The starting design is a 122-residue nanobody that sits with all three of its binding loops, the CDRs, gathered around one loop of its target, the Phage-Barnase-EndoU-ColicinE5/D-RelE like nuclease 3 domain-containing protein from Lactobacillales. Every structure and outcome here is computed, and none comes from an experiment.

Target sequence: MKIVGHLTPKVIKAFNLDYKPGEDITLSAQRKKHMEKHRQEFSDFDAIYERIPEIIAHPDYIGRHPDGQSLEYIKRIDGNVLVAVTLCDKLNVRTMFVIKDSKLKNYLNAGRAKKM

Starting nanobody: EVQLVESGGGLVQPGGSLTLSCAASGFTFSGYADAWYRQAPGKKRELVAGIYGGGYIEYMDSVKGRFTISRDNAKNSVYLQMNSLRAEDTAVYYCARIEYSEDDPGSELESWGQGTLVTVSS

Predicted starting complex, target first:
């Protein structure tokens, strides 16, 4: 389990989250194995995986999944990379995958995602 | 793919009330979220209210306290109670459902109704 980022006041305000600013966002080594089903979506999955801290620190967009229990950090790095972070108890990286430009546009038009 | 059918739109005076209904049929995934959007002439479609997993409910600021979203899972229907209607609430209202896999949050299907017109005018 390693710390890969922190919940910022800007993100808390964007979704009216009931968390303290600076709450740790963590990533377990076991989660990388779960993400392997998405490997084919990336030109260099391992390189992007190591950049998860950058994605969390400097997202281009932030969203909230319809399950109400995940934040979606989105950064335009060789495609639209989405890092999902749990909201259930601790803030843990849940998964990582790529979304198409058309899907990102739909998220923005629907108010699901917000530009940072 | 789920089919969504809206009803309940019409002409109403300022200060009046309407209830919009959205009946859903056909399912692909077990998890879903429902929302009402609206689009006024010459404007972008905007989220009015959403009812999501975990009991999370969201309203746009201008409708808070006036509109109430609710869902009846047994009837597979979602509702928007609109009270204290104003001229600026005039729009085509759309029901939308996002179905998702709880095992893979990236697996989603998005469905939209055809819309129901609400006109608020003296």

Residues are numbered sequentially along each chain, without an antibody scheme. The binder's A33, Y52, I98 and Y100 surround P66 in the target loop. Nearby, binder E108 forms a salt bridge with target R112, and framework residue Y37 rests on target A110. Each round mutates the working design, the best nanobody so far.

Round 1 makes G53H and Y56F in CDR2. G53 shares a backbone hydrogen bond with target P66, and Y56 lies against target R64. Does the pair undermine what the design already does well?

Prediction: Yes, it does. The variant has no reliably modelled placement on the target, and neither mutation can be singled out.

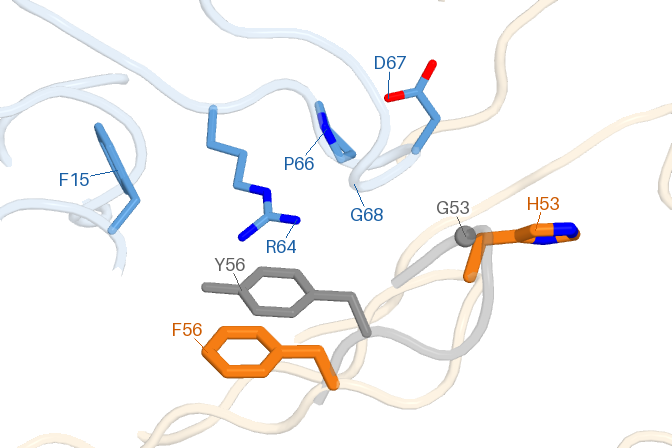
G53H and Y56F near target R64 and P66, with old side chains in gray, new ones in orange and target residues in blue. In every panel, a dashed line is a polar contact in that particular model; the text follows the consensus of the predictions, so the two can differ.

Round 2 tries G53S alone, at that same backbone bond to target P66. Should we expect the binder to improve?

Prediction: No, expect a decline. No convincing complex emerges. The contacts do not explain why, since a backbone hydrogen bond does not in itself require glycine.

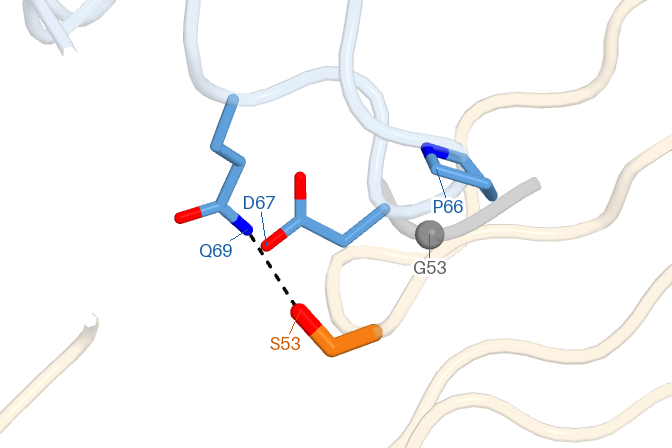
G53S beside target P66, D67 and Q69.

Round 3 brings I98S and D103Y to CDR3, where I98 presses on target P66 and D103 grazes target H34 and K37. What is the effect on binding?

Prediction: Negative. The binder's placement becomes uncertain. Small, polar serine may leave the target's proline less covered, though the new tyrosine could also be responsible.

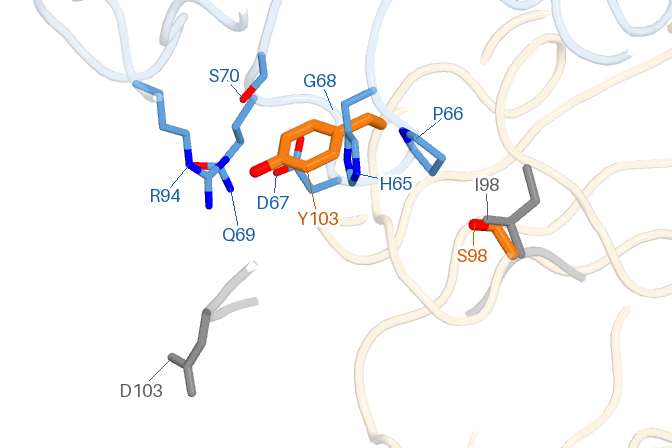
I98S and D103Y, laid onto the earlier design's pose, with target H65, P66 and R94.

Round 4 makes Y100D, removing a CDR3 ring that spans target H65, P66 and D67. True or false: this strengthens binding?

Prediction: False; modelled binding weakens, with no dependable arrangement to inspect. Aspartate probably gives up useful packing surface while putting a negative charge near the target's own D67.

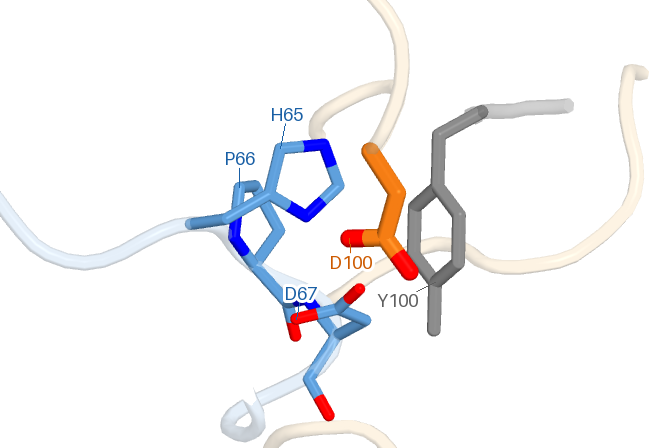
Y100D, laid onto the earlier design's pose, beside target H65, P66 and D67.

Round 5 tries D103E, lengthening the CDR3 acid that skims target H34 and K37. Does this undermine the working design?

Prediction: No, it keeps pace, but is not carried forward. E103 finds no lasting partner, which suggests that neither acid contributes much here.

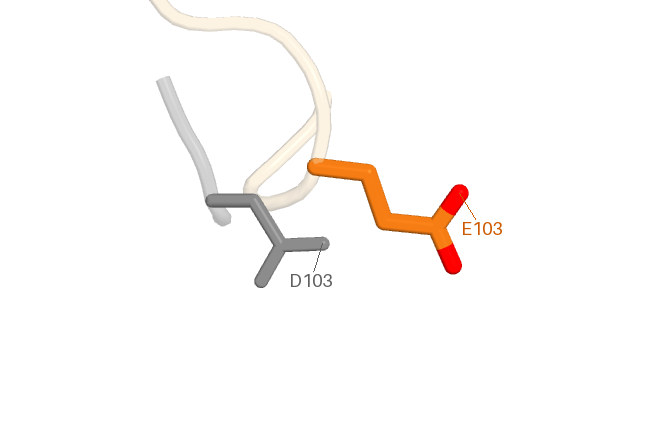
D103E, with no target residue close enough to draw.

Round 6 combines A33D in CDR1 with G106S in CDR3. A33 sits against target P66, while G106 only brushes target F97 and K103. Should we expect an improvement?

Prediction: No, expect a decline. The complex cannot be modelled with confidence. A charge against the proline ring may be costly, but this round cannot separate the two mutations.

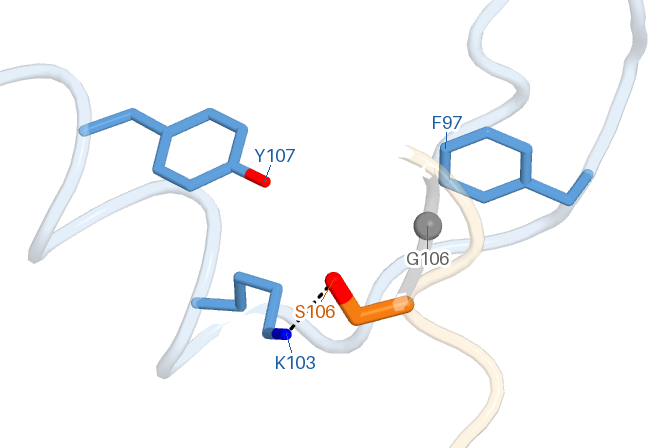
G106S near target F97, K103 and Y107.

Round 7 makes Y56P, replacing the CDR2 tyrosine that leans on target R64. What is the effect on binding?

Prediction: Positive, and Y56P joins the working design. P56 hardly reaches R64, but binder Y52 gains packing against target R64, H65 and G68. Binder E102 loses its backbone hydrogen bond to target R94. Proline is smaller than tyrosine and restricts the backbone, so it may help CDR2 present Y52 more fully.

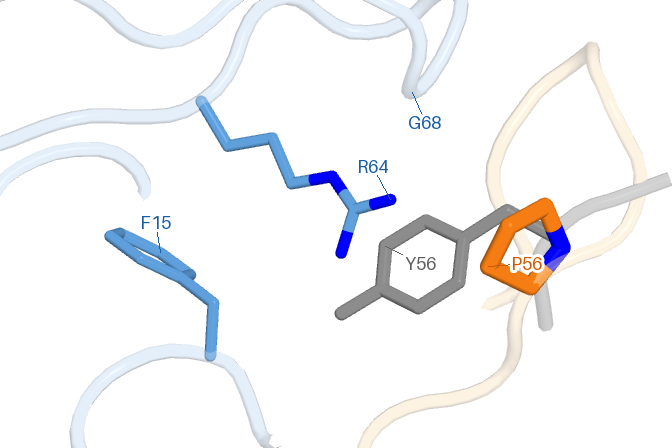
Y56P with target F15, R64 and G68.

Round 8 pairs A33R with Y52F. A33 touches target P66, and Y52 now covers target R64, H65, P66 and G68. True or false: the pair strengthens binding?

Prediction: False; computed binding is far weaker, and no clear docking arrangement remains. Arginine may be too large for the space beside P66, although Y52 loses its hydroxyl at the same time.

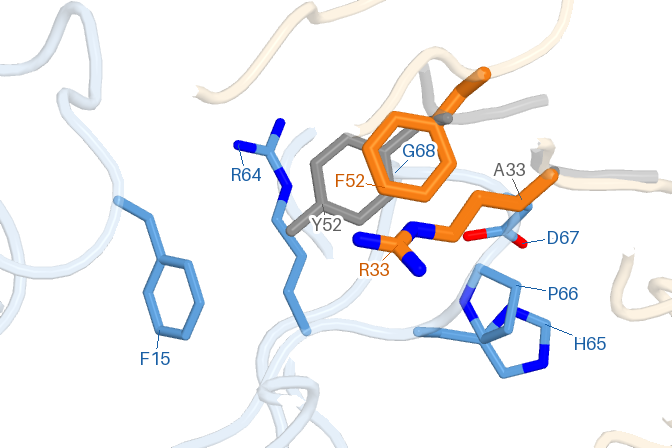
A33R and Y52F, laid onto the earlier design's pose, along target R64 to G68.

Round 9 makes E58D, shortening a CDR2 acid in faint contact with target A14, F15 and K114. Does this undermine the working design?

Prediction: No, it holds level, and E58 stays. D58 just reaches target N16, and binder G106 gains a backbone hydrogen bond to target K103, without a clear net benefit.

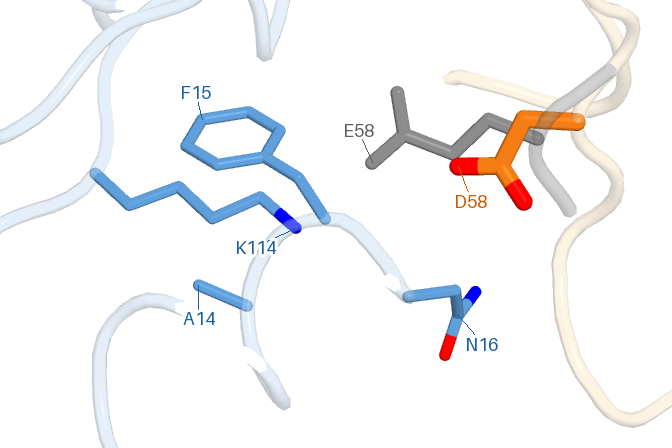
E58D near target A14, F15, N16 and K114.

Round 10 introduces Y52E and E58Y, changing both the ring that covers the target's P66 loop and the acid that skirts target K114. Should we expect the binder to improve?

Prediction: No, expect a decline, with no trustworthy placement. Glutamate is probably a poor substitute for a broad aromatic face, though E58Y may contribute.

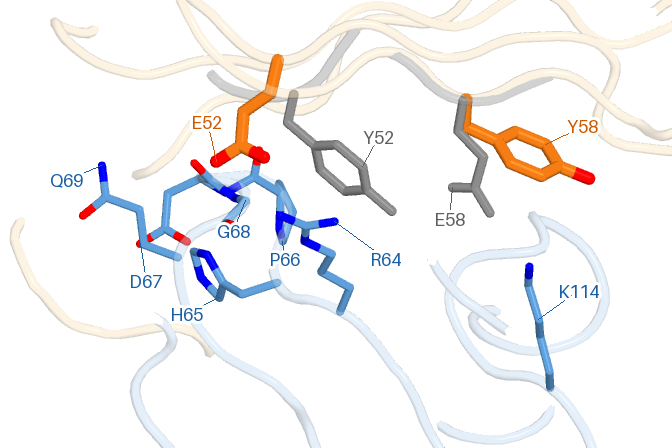
Y52E and E58Y, laid onto the earlier design's pose, with target R64, P66 and K114.

Round 11 tests A33D by itself, at the CDR1 contact with target P66. In a word or two, what is the effect?

Prediction: Strongly negative. The binder finds no well-defined position, and this time the cause is a single mutation. Alanine's methyl group likely suits the nonpolar proline ring, whereas aspartate would have to shed water to sit there.

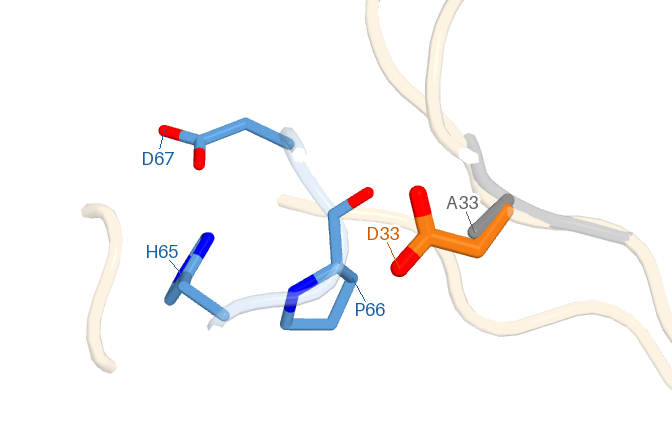
A33D, laid onto the earlier design's pose, beside target H65, P66 and D67.

Round 12 combines E58D with P105D in CDR3. E58 is marginally in touch with target A14, F15 and K114, as P105 is with target H65 and R94. True or false: binding strengthens?

Prediction: True, modelled binding improves, and both mutations are kept. D58 has no stable contact, and D105 only grazes target H38. The gains lie elsewhere: binder Y52 extends onto target D67, while binder D104 meets target R94 and makes a backbone hydrogen bond to H38. Since E58D alone is neutral, P105D is the likelier driver, perhaps by letting CDR3 rearrange beside a positively charged patch.

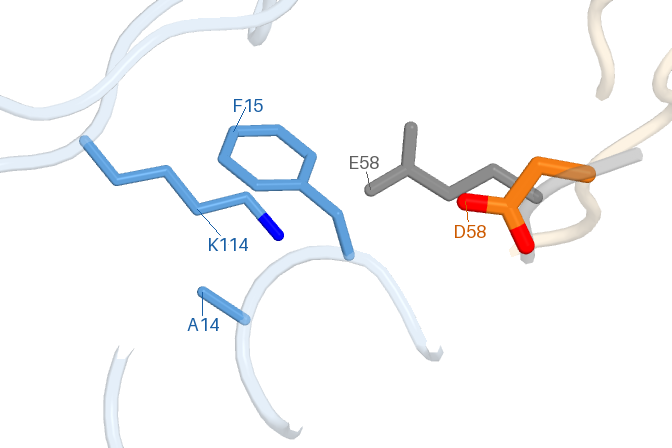
E58D with target A14, F15 and K114.

Round 13 makes Y52F and G54R in CDR2. Y52 lies along target R64 to G68, and G54 bonds backbone to backbone with target D67. Does the pair undermine the working design?

Prediction: Yes, it does. Yet F52 touches the same residues, and R54 keeps the backbone bond while adding packing against target D67 and Q69. The contacts leave this decline unexplained.

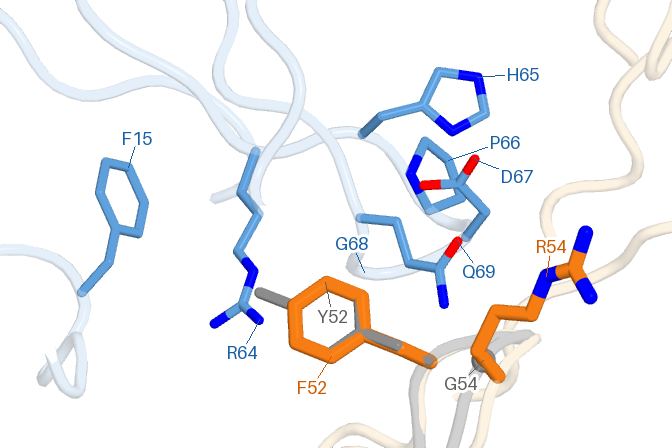
Y52F and G54R along target R64 to Q69.

Round 14 tries S107A, at a CDR3 serine with no consistent target contact. Should we expect the binder to improve?

Prediction: Yes, improvement is expected, and S107A is kept. A107 has no regular partner either, so the effect is probably indirect, through loop shape. Binder D104 gains a salt bridge to target K37 and trades its backbone bond to target H38 for a side-chain hydrogen bond and packing. It stops packing against target R94, as binder E108 does against target Y107.

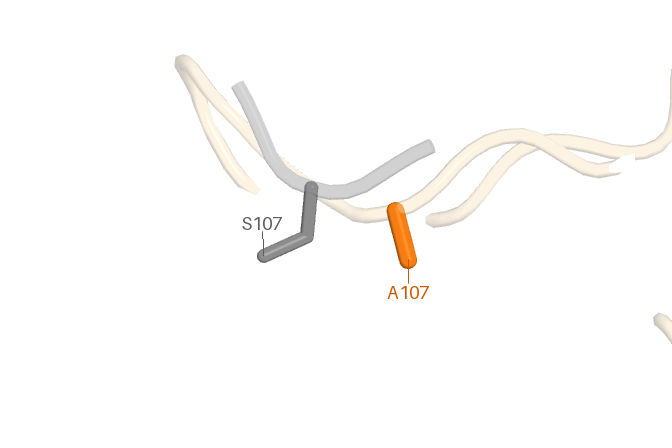
S107A, with no target residue near enough to show.

Round 15 pairs A33L with Y52F, altering the methyl group on target P66 and the ring along target R64 to G68. What is the effect on binding?

Prediction: Strongly negative, with no credible complex. Leucine is nonpolar, so this hints that size matters at position 33 as well as charge, though Y52F may share the blame.

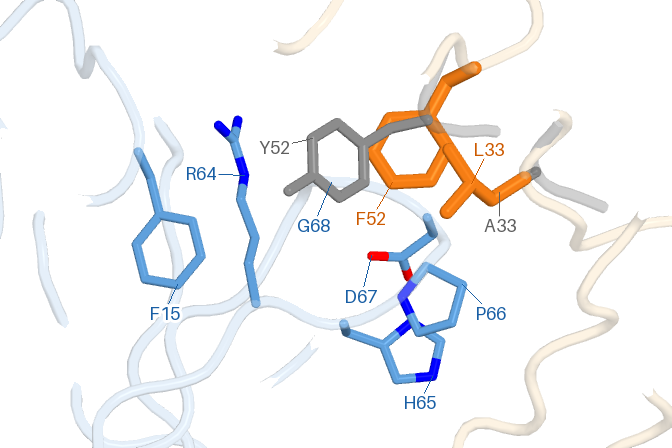
A33L and Y52F, laid onto the earlier design's pose, along target R64 to G68.

Round 16 makes D105Y and E108L. In the working design, D105 rests on target F97 and forms a salt bridge with target K103, while E108 pairs with target R112. True or false: these mutations strengthen binding?

Prediction: False; expected binding falls sharply, and the binder cannot be placed reliably. Neither new side chain can form a salt bridge, a plausible cause, but their separate costs are unknown.

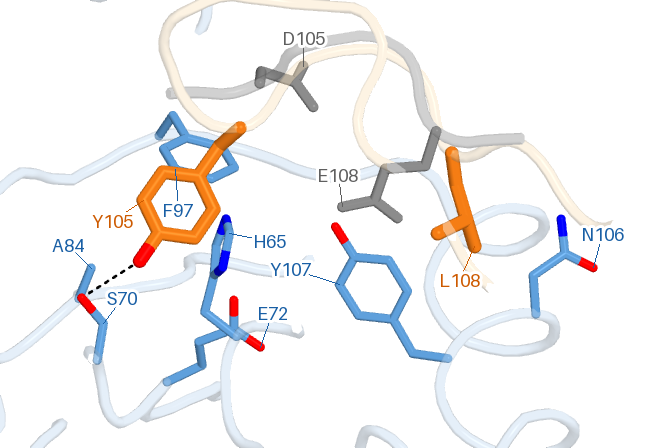
D105Y and E108L with target H65, E72, F97 and Y107.

Round 17 tries D104Y and E108D. D104 hydrogen-bonds to target H34, H38 and T95 and forms salt bridges with target K37 and R94. E108 pairs with target R112. Do the mutations undermine what the design does well?

Prediction: Yes, they do. Y104 settles among target H65, S70, E72, A84, R94 and F97, hydrogen-bonding to E72, and D108 retains the R112 bridge. Binder D105 gains packing against target H38 but loses its bridge to target K103. The new packing may not repay the lost polar network, although the shorter acid at 108 could also matter.

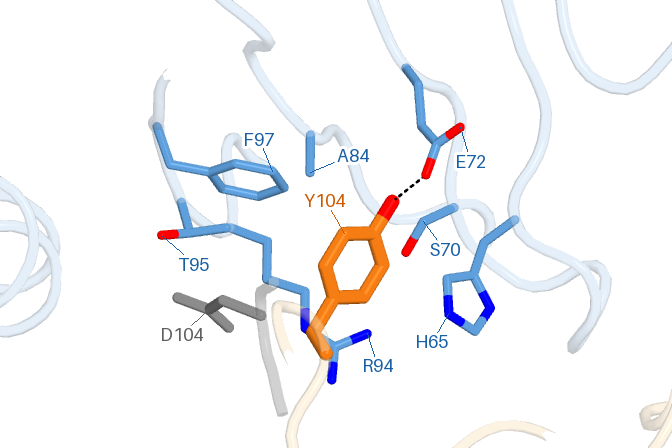
D104Y among target H65, E72, R94 and F97.

Round 18 combines D105F with E108D, changing the acid beside target F97 and K103 and the one paired with target R112. Should we expect an improvement?

Prediction: No, expect a decline. F105 nestles against target H65, S70, A84, R94 and F97, D108 keeps its bridge, and binder D103 gains a backbone bond to target K37. However, the K103 bridge is gone, and binder D104 loses its polar links to target H34, K37 and H38. An aromatic ring again seems a poor trade for an acid, with the same caveat about E108D.

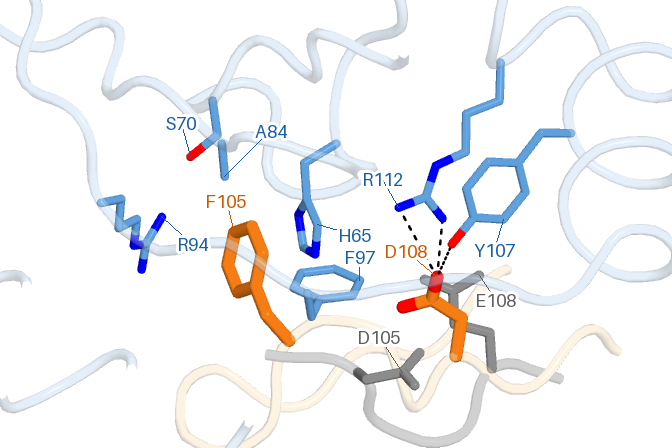
D105F and E108D with target R94, F97 and R112.

Round 19 makes G53R and G54A, replacing the CDR2 glycines whose backbones bond to target P66 and D67. What is the effect?

Prediction: Positive, and both are kept. The backbone bonds survive, while R53 adds packing against target D67 and A54 against target Q69. In CDR3, D105 gains a hydrogen bond and packing with target H38 and a salt bridge with target R94, as D104 gives up its polar links to target H34, K37 and H38. Arginine may suit the acidic D67 in a way that serine and histidine do not, but its effect cannot be separated from that of G54A.

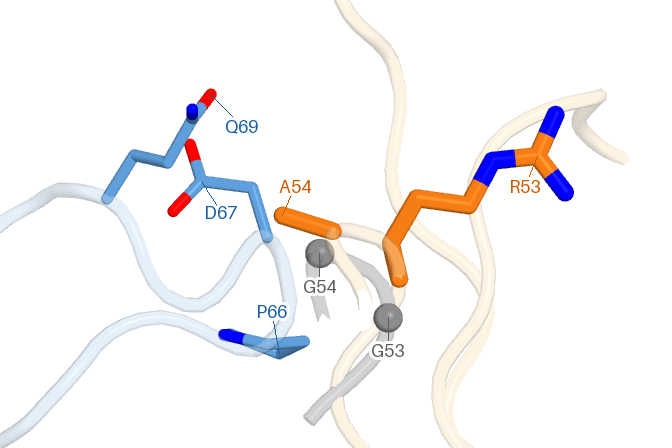
G53R and G54A beside target P66, D67 and Q69.

That variant is the best overall, carrying G53R, G54A, Y56P, E58D, P105D and S107A. It is predicted to be far better than the starting design, with moderate confidence in the modelled interface.

Final nanobody: EVQLVESGGGLVQPGGSLTLSCAASGFTFSGYADAWYRQAPGKKRELVAGIYRAGPIDYMDSVKGRFTISRDNAKNSVYLQMNSLRAEDTAVYYCARIEYSEDDDGAELESWGQGTLVTVSS

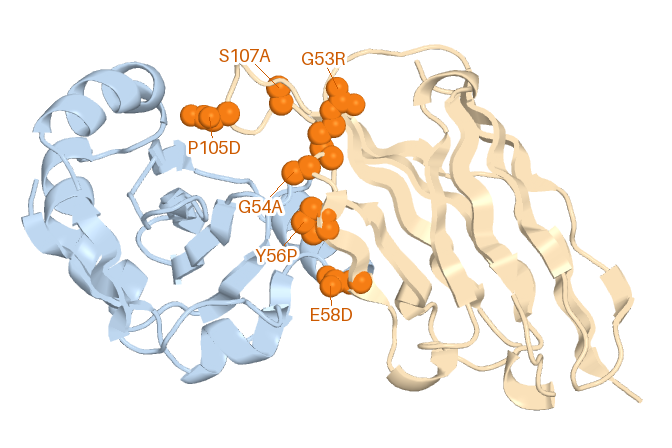
The final complex, with the target in pale blue, the binder in pale orange and side chains that differ from the start as orange spheres.

For this target, the predictions favor a binder that wraps the P66 loop with a small alanine at 33, a nonpolar isoleucine at 98 and tyrosines at 52 and 100. Positions 53 and 54 hold that loop through backbone hydrogen bonds and do well as an arginine and alanine pair. Proline at 56 and alanine at 107 appear to help indirectly, by positioning other residues.

They also favor acids in CDR3 facing the target's basic and polar residues: D104 and D105 near target H38 and R94, and E108 paired with target R112. The changes to avoid are bulk or charge at 33, acids in place of the interface tyrosines, and large hydrophobic side chains in place of those CDR3 acids, even when they offer more packing.